# Side-chain replacements in a nanobody against a winged helix-turn-helix regulator

The target is a winged helix-turn-helix transcriptional regulator from Candidatus Limadaptatus.

Target sequence: MEEKKFISICKALGDNNRMKIVKMLKKGSLCANDILKHLDCSQPTLSYHMKLLVESGIVRSRKQGLWTFYTVDRRVADNFAAHIVNVCTPAEELAKDADPAK

Starting nanobody, numbered sequentially along the chain: QVQLVESGGGSVQAGGSLRLSCAASGSISSLSDMGWFRQAPGKEREGVAALNVSSGKTYYADSVKGRFTVSLDNAKNTVYLQMNSLKPEDTALYYCAADDKRKETVYGYFDISYWGQGTQVTVSA

The two are predicted to dock like this:
Amino acid sequence: MEEKKFISICKALGDNNRMKIVKMLKKGSLCANDILKHLDCSQPTLSYHMKLLVESGIVRSRKQGLWTFYTVDRRVADNFAAHIVNVCTPAEELAKDADPAK
Amino acid sequence: QVQLVESGGGSVQAGGSLRLSCAASGSISSLSDMGWFRQAPGKEREGVAALNVSSGKTYYADSVKGRFTVSLDNAKNTVYLQMNSLKPEDTALYYCAADDKRKETVYGYFDISYWGQGTQVTVSA
């Protein structure tokens, strides 16, 4: 995962409301009105949160008529999780797994 | 700029029918979707029906499927909502809505570009 994209996802998830939104999407796709029902925020504030989540790539959006639906991008989420593990793994452990041809 | 003007609201008994009209004017060539939302007192505004202007594909809320029909008259740039088998729960202020296809996707999935002023529909038991 590119470092710029990884940092973007970290910034997007680093908020109480945005983390709540991502947890709501565990059940599948939701539209903006469904999300708004469970947050104590205005419609413009929710739009800002969804913008940050979509721009990071962790959430995808899909338009059907005048409705917009959101879902977690599973491939991006899996790559993000793998990148966190790599970043937090001691260099000595990474060197053993990488086994560079000496 | 796009202006949306609703008409056709009124009072009707349960089981009755009404037809709402929404005339679009201004920079209408850029519209991607048109449709209807409604808001009952004390409730959140909810989507009712919509159509894609170019393909003609229609979308409906589950609560109105089979009873409501959305359609477009391209010559008049007017979207209609035919409401049949009306129920007291359909009582609401009905808004015409339209989206602009030039709108940035990052900002626009939640934000509707244009709204009408609304027309009242009242269904008595």

All structures and binding effects described here are computed, and would need to be confirmed by experiment.

## 1. F110D

The F110D replacement in CDR3 ranks about level with the starting design, which remains the current lead. The nanobody's Phe110 rests against a helical patch of the target formed by Ala32, Gln43, Leu46 and Ser47, whereas Asp110 only grazes Gln43 and Ser47. Since a small, charged residue serves about as well, the aromatic ring appears to contribute little overall.

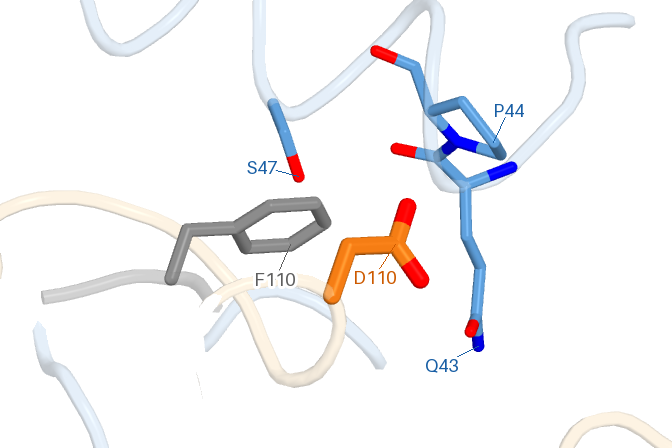
F110D near the target's Gln43, Pro44 and Ser47, with the old binder overlaid on the new pose, the old side chain in gray, the new one in orange and target residues in blue. The close-ups each come from a single predicted structure, whose polar contacts are dashed; the description keeps to bonds found in a majority of the models.

## 2. D33N and Y109N

With D33N in CDR1 and Y109N in CDR3, the candidate ranks lower and is not kept. In the lead, the nanobody's Asp33 forms a salt bridge with the target's Lys63 and lies against the Gly65–Leu66 loop, while Tyr109 has no consistent partner. The candidate cannot be placed reliably on the target. Loss of the charge pair is a plausible cause, although the two replacements are not separated.

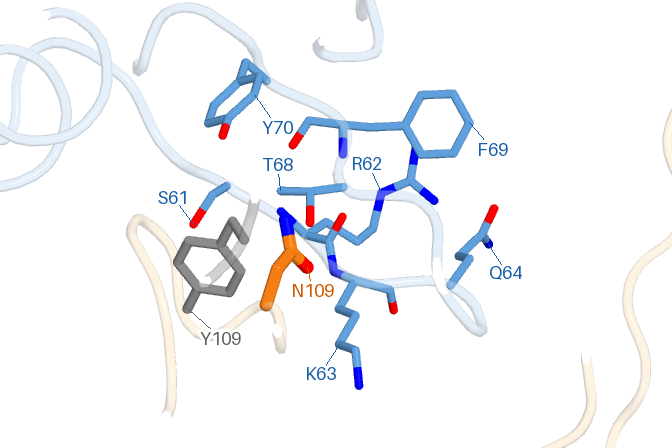
Y109N overlaid on the earlier design's pose, with target residues Ser61 to Gln64 and Thr68 to Tyr70.

## 3. G108V

By the model, G108V in CDR3 makes the nanobody more likely to bind, and this candidate becomes the current lead. Gly108 has no steady contact, but Val108 settles against the target's Ala32, Gln43, Leu46 and Ser47, the patch previously occupied by the nanobody's Phe110. A compact, branched side chain probably suits this partly nonpolar site, and may also restrain the loop.

Nearby contacts adjust. Phe110 now touches the target's Pro44, and the nanobody's Val106 gains a backbone hydrogen bond to the target's Thr68, while its Asp99 loses contact with the target's Leu66.

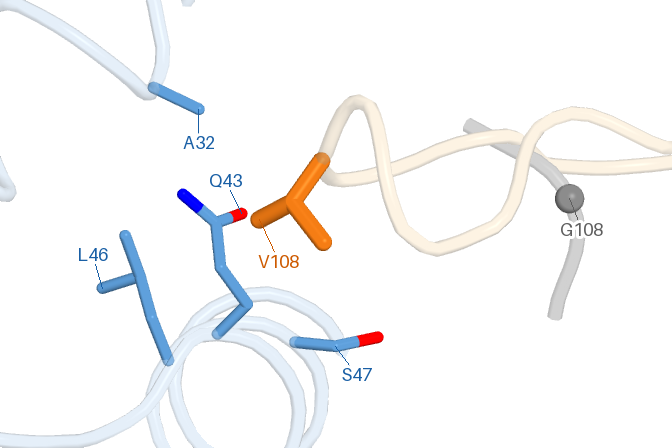
G108V with the target's Ala32, Gln43, Leu46 and Ser47, the old binder overlaid on the new pose.

## 4. G35A and Y59W

Combining G35A in CDR1 with Y59W in CDR2 gives a candidate that ranks far below the lead. The nanobody's Gly35 sits at the edge of contact with the target's Leu66, and its Tyr59 lies across the target's Gln64, Gly65 and Trp67. Both replacements add bulk around the same target loop, so crowding may be responsible, but no dependable pose is available to show it.

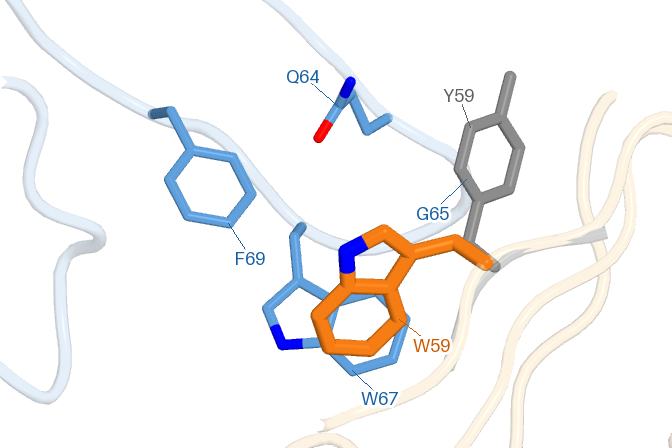
Y59W overlaid on the earlier design's pose, beside the target's Gln64, Gly65, Trp67 and Phe69.

## 5. Y59L

On its own, Y59L leaves the nanobody much less likely to bind, by the model. The contacts of Tyr59 with the target's Gln64, Gly65 and Trp67 give way to an uncertain binding mode. Leucine is hydrophobic but has neither a flat ring nor a hydroxyl group, which suggests that this surface needs the particular shape or polarity of tyrosine.

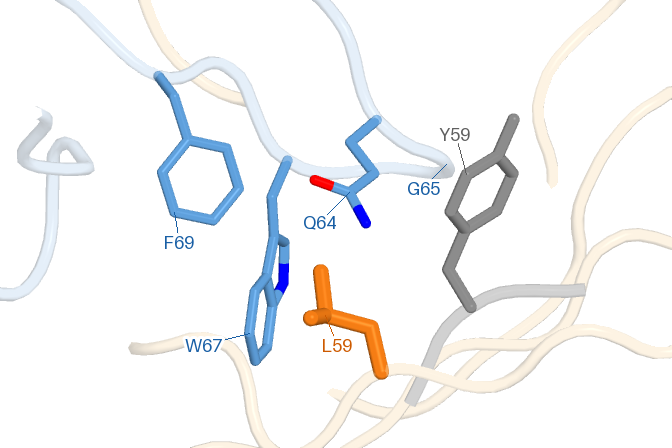
Y59L with the target's Gln64, Gly65, Trp67 and Phe69.

## 6. D99N and Y109R

The CDR3 pair D99N and Y109R also ranks far lower. In the lead, the nanobody's Asp99 forms a salt bridge with the target's Lys63, and its Tyr109 touches the target's Gln43. Removing an acid and adding a base could weaken the attraction to that lysine, but the candidate's position is unresolved and neither replacement can be singled out.

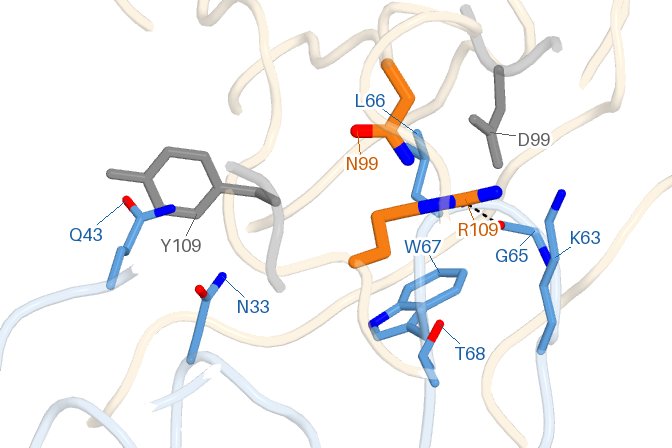
Y109R and D99N, with target residues including Asn33, Gln43, Lys63 and Leu66.

## 7. V106I and F110A

V106I and F110A, both in CDR3, raise the ranking greatly and are carried forward as the current lead. The nanobody's Ile106 keeps the backbone hydrogen bond to the target's Thr68. Ala110 retains contact with the target's Gln43 but not Pro44, and the nanobody's Tyr109 gains a backbone hydrogen bond to Gln43.

With Val108 occupying the helical patch, removing the large ring may let the loop sit more comfortably. This would agree with the tolerance of aspartate at position 110, although isoleucine could share the credit.

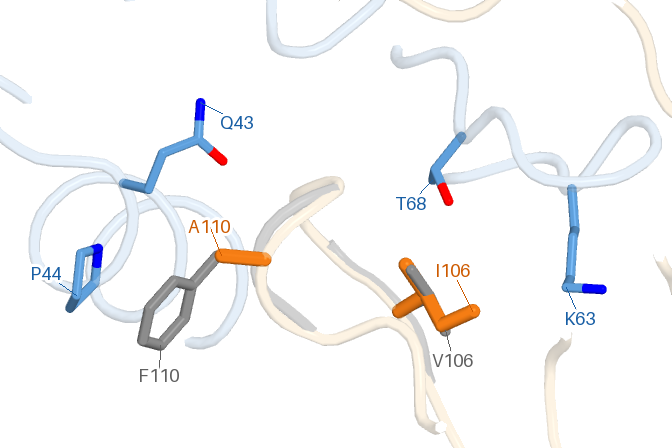
V106I and F110A with the target's Gln43, Pro44, Lys63 and Thr68.

## 8. M34V, V108D, Y109F and I112A

A candidate bearing M34V in CDR1 and V108D, Y109F and I112A in CDR3 falls far down the ranking. In the lead, Met34 skims the target's Leu66 and Ile112 rests on it, while Val108 fills the helical patch and Tyr109 engages the target's Gln43. No credible complex emerges. A charge beside the target's Leu46 and reduced cover for Leu66 are both possible causes.

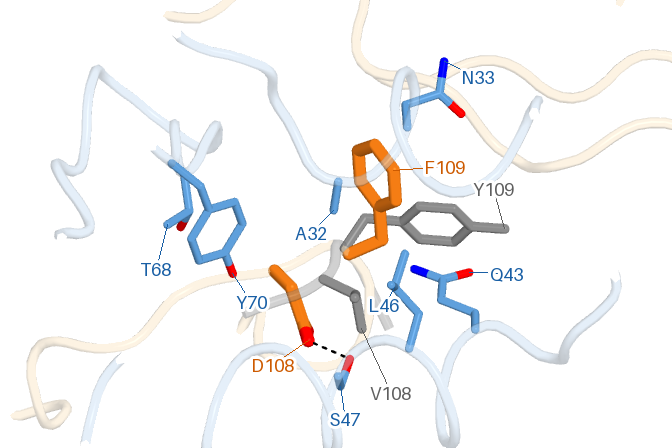
V108D and Y109F, with target residues including Ala32, Asn33, Gln43, Leu46 and Ser47.

## 9. S55T

S55T in CDR2 leaves the ranking essentially unchanged and is not adopted. Neither serine nor threonine makes a lasting contact with the target, so the extra methyl group presumably has nothing to act on.

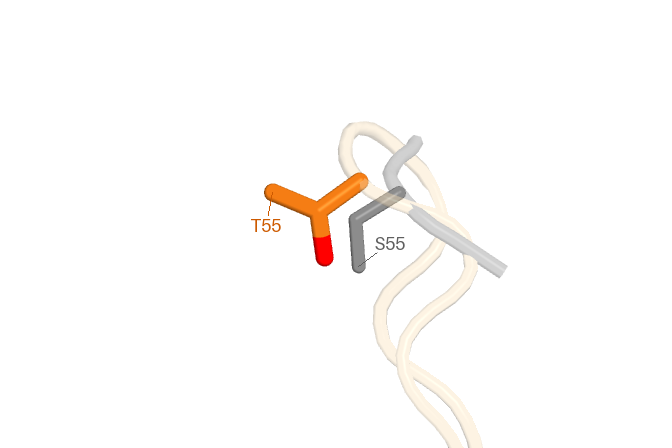
S55T, with no target residue near enough to be drawn.

## 10. G35E and A110P

G35E in CDR1 together with A110P in CDR3 makes binding far less likely, by the model, and leaves the pose in doubt. Glutamate introduces a long, charged side chain where the nanobody's Gly35 only brushes the target's Leu66. Proline constrains the backbone where Ala110 meets the target's Gln43. Either could disturb the fit.

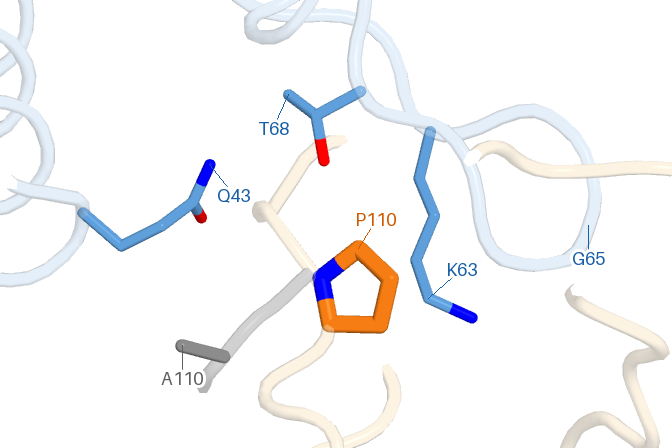
A110P overlaid on the earlier design's pose, with the target's Gln43, Lys63, Gly65 and Thr68.

## 11. D33F and G35L

The CDR1 replacements D33F and G35L rank far beneath the lead. Phenylalanine cannot reproduce the salt bridge from Asp33 to the target's Lys63, and leucine adds volume where Gly35 approaches the target's Leu66. The model finds no convincing arrangement, which suggests that extra hydrophobic bulk is a poor substitute for charge pairing and space around this loop.

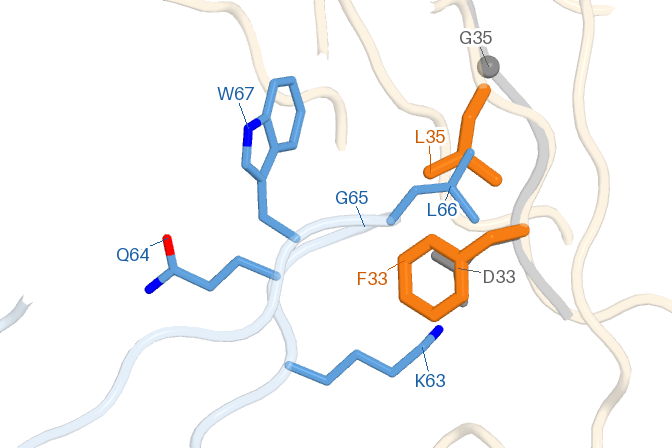
D33F and G35L overlaid on the earlier design's pose, with target residues Lys63 to Trp67.

## 12. V108H

The single replacement V108H ranks much lower. Val108 fits among the target's Ala32, Gln43, Leu46 and Ser47, whereas the histidine candidate has no well-defined pose. The imidazole ring is probably too large or too polar for the site.

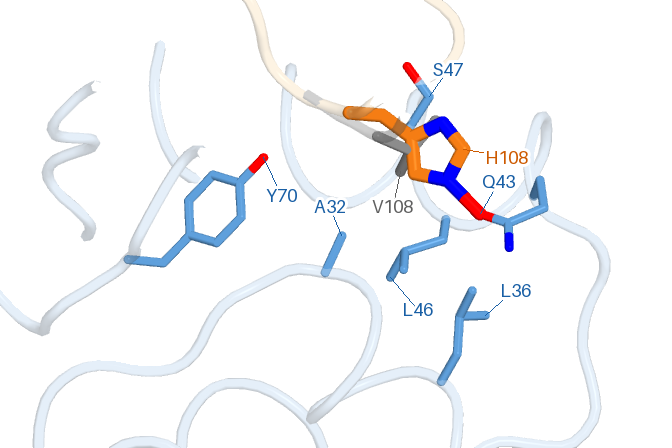
V108H with the target's Ala32, Leu36, Gln43, Leu46, Ser47 and Tyr70.

## 13. S32G, Y59F, V108F and Y109G

With S32G, Y59F, V108F and Y109G, spread over all three CDRs, the nanobody is far less likely to bind, by the model. Its Ser32 is only marginally in contact with the target's Lys63, but the other positions are more involved. The candidate loses the Tyr59 hydroxyl near the target's Trp67, places a large ring at the valine's site and removes the Tyr109 side chain beside the target's Gln43. Its placement is unreliable, and the cost cannot be apportioned.

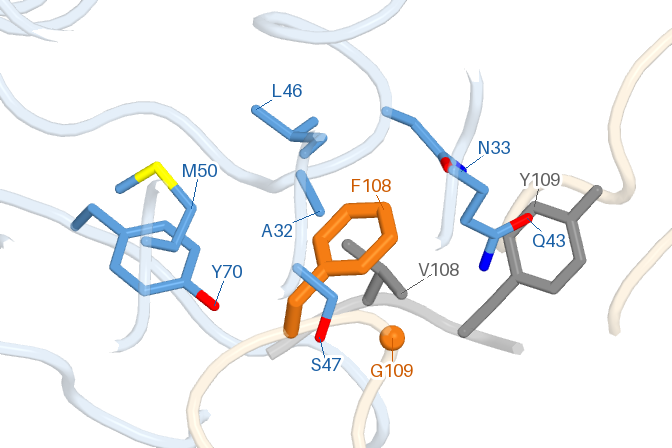
V108F and Y109G, with target residues including Ala32, Asn33, Gln43, Leu46 and Met50.

## 14. S32T, R102N, T105V and I106V

S32T in CDR1, with R102N, T105V and I106V in CDR3, ranks higher, and all four pass into the current lead. The nanobody's Thr32 only grazes the target's Lys63, as serine did, and positions 102 and 105 remain without steady contacts. The restored Val106 keeps its backbone hydrogen bond to the target's Thr68, so isoleucine appears dispensable.

The target's Gln43 gains a hydrogen bond from the nanobody's framework residue Glu44 and loses that with the Tyr109 backbone. These contacts do not clearly explain the improvement.

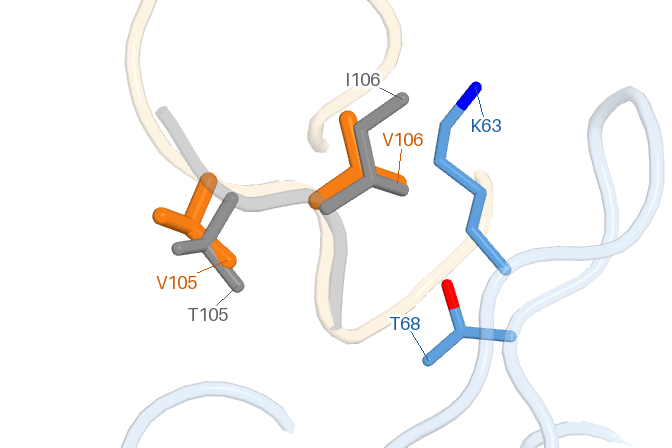
I106V and T105V with the target's Lys63 and Thr68.

## 15. Y107Q and Y109T

Replacing two CDR3 tyrosines, through Y107Q and Y109T, lowers the ranking sharply. In the lead, Tyr107 spreads across the target's Ser47, Met50, Lys51, Val54 and Tyr70, with a backbone hydrogen bond to Tyr70. The nanobody's Tyr109 lies against the target's Asn33 and Gln43. Smaller polar side chains probably cannot cover these surfaces, and the candidate docks without confidence.

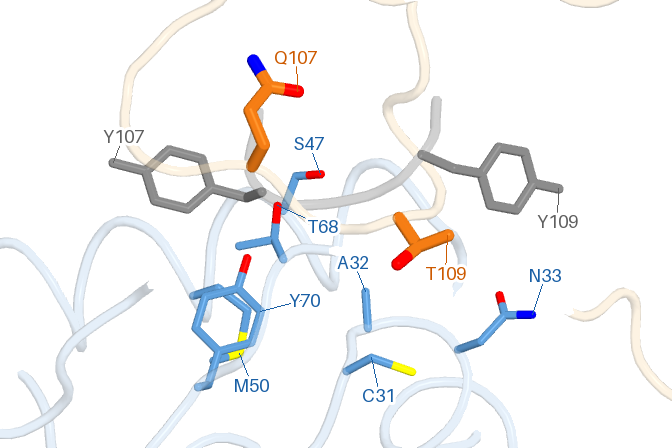
Y107Q and Y109T, with target residues including Asn33, Ser47, Met50 and Tyr70.

## 16. Y59N, A97Y, D99E and I112S

The candidate carrying Y59N in CDR2 and A97Y, D99E and I112S in CDR3 ranks far lower. It removes the ring that covers the target's Gln64, Gly65 and Trp67, and lengthens the acid paired with the target's Lys63. Beside the target's Leu66, the lightly touching Ala97 becomes bulky and the nonpolar Ile112 becomes polar. Without a trustworthy pose, any of these remains a possible cause.

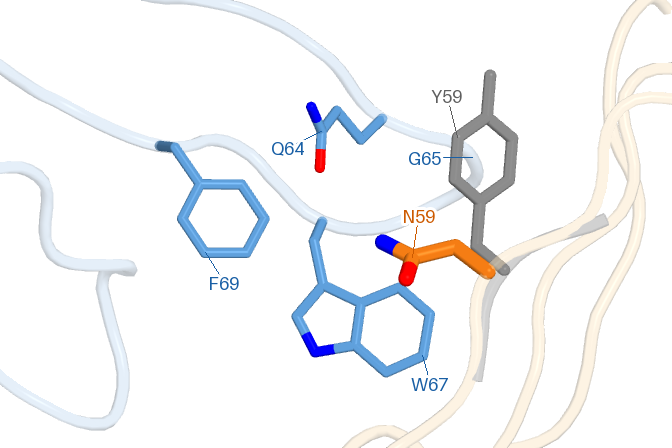
Y59N overlaid on the earlier design's pose, with the target's Gln64, Gly65, Trp67 and Phe69.

## 17. V108G

Reverting position 108 through V108G makes the nanobody much less likely to bind, by the model. Close contact with the target's Ala32, Gln43, Leu46 and Ser47 is reduced to glancing contact with Ala32, Gln43, Ser47, Thr68 and Tyr70. The backbone hydrogen bond from the nanobody's framework Arg45 to the target's Asn33 also disappears. This isolated reversal supports the view that valine both fills the site and steadies neighbouring contacts.

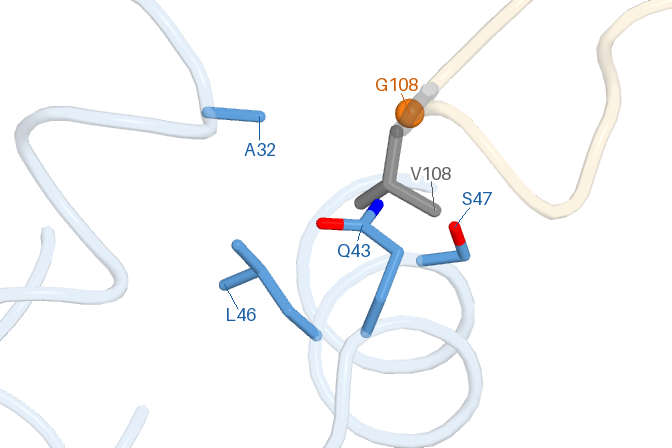
V108G with the target's Ala32, Gln43, Leu46 and Ser47.

## 18. G35D and Y109V

G35D in CDR1 and Y109V in CDR3 place the candidate far below the lead. Unlike glycine, Asp35 presses against the target's Gly65 and Leu66 and hydrogen-bonds to the Leu66 backbone and to Trp67, which the nanobody's Phe37 now touches too. Val109 forms a backbone hydrogen bond to the target's Gln43 but lacks the tyrosine's packing against Asn33 and Gln43.

Meanwhile, the nanobody's Asp33 loses its salt bridge to Lys63, and its Ala50 separates from Gly65 and Leu66. A side chain at position 35 may displace the target loop, so that new bonds come at the expense of established contacts, although Y109V may also contribute.

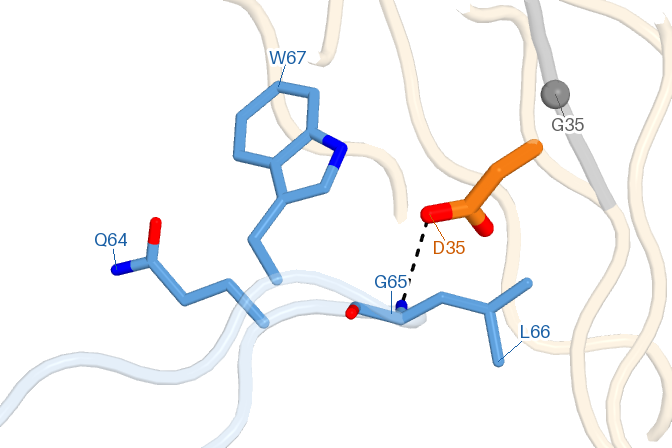
G35D with the target's Gln64, Gly65, Leu66 and Trp67.

## 19. M34V, A50F, Y59H and Y107G

M34V, A50F, Y59H and Y107G together rank far lower and are not retained. Around the target's Gly65–Leu66 loop, they shorten the peripheral Met34, enlarge the closely fitted Ala50 and alter the ring at position 59. Y107G also removes the side chain that covers the target's Met50, Val54 and Tyr70. The pose is indeterminate, and both crowding and lost packing are plausible explanations.

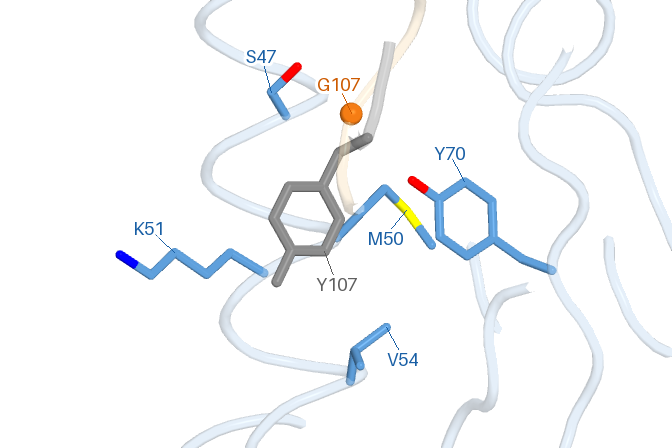
Y107G with the target's Ser47, Met50, Lys51, Val54 and Tyr70.

## The final design and what the target wants

Candidate 14 is the best overall. It ranks far higher than the starting nanobody, has a confidently predicted interface and differs from the start by S32T, R102N, T105V, G108V and F110A.

Final sequence: QVQLVESGGGSVQAGGSLRLSCAASGSISSLTDMGWFRQAPGKEREGVAALNVSSGKTYYADSVKGRFTVSLDNAKNTVYLQMNSLKPEDTALYYCAADDKNKEVVYVYADISYWGQGTQVTVSA

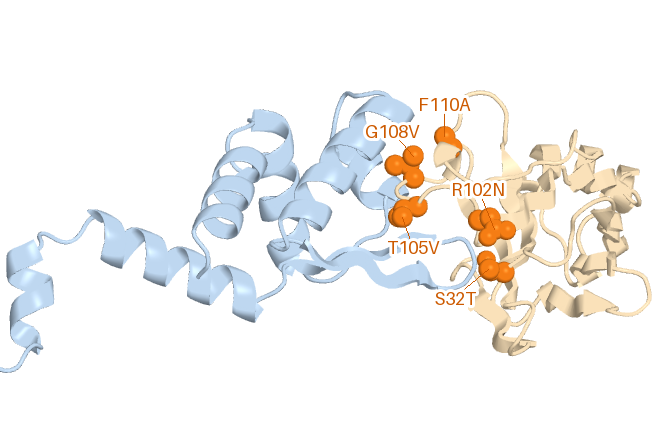
The final complex, with the target in pale blue, the nanobody in pale orange and side chains that differ from the start as orange spheres.

On the target's helices, the predictions favor a compact, nonpolar side chain at nanobody position 108, set against Ala32, Gln43, Leu46 and Ser47. Valine has direct support, since glycine and histidine each rank lower on their own. The flanking Tyr107 and Tyr109 provide broad packing, and a small alanine suits position 110, though this evidence comes from combined replacements. The modelled interface also includes hydrogen bonds from the nanobody's Glu44, Arg45, Val106 and Asp111 to the target's Gln43, Asn33, Thr68 and Ser47, respectively.

Around the target's strands and their connecting loop, the predictions favor tyrosine at nanobody position 59, against Gln64, Gly65 and Trp67, where leucine alone carries a large penalty. They also favor keeping the nanobody's Asp33 and Asp99 opposite the target's Lys63, its nonpolar Phe37, Ala50 and Ile112 around the target's Leu66, and glycine at position 35.

The changes to avoid are charge or rings at position 108, loss of the interface tyrosines or the aspartates facing Lys63, and added bulk beside the Gly65–Leu66 loop. Most are tested only in combination, so they are less firmly established than the predicted preferences for Val108 and Tyr59.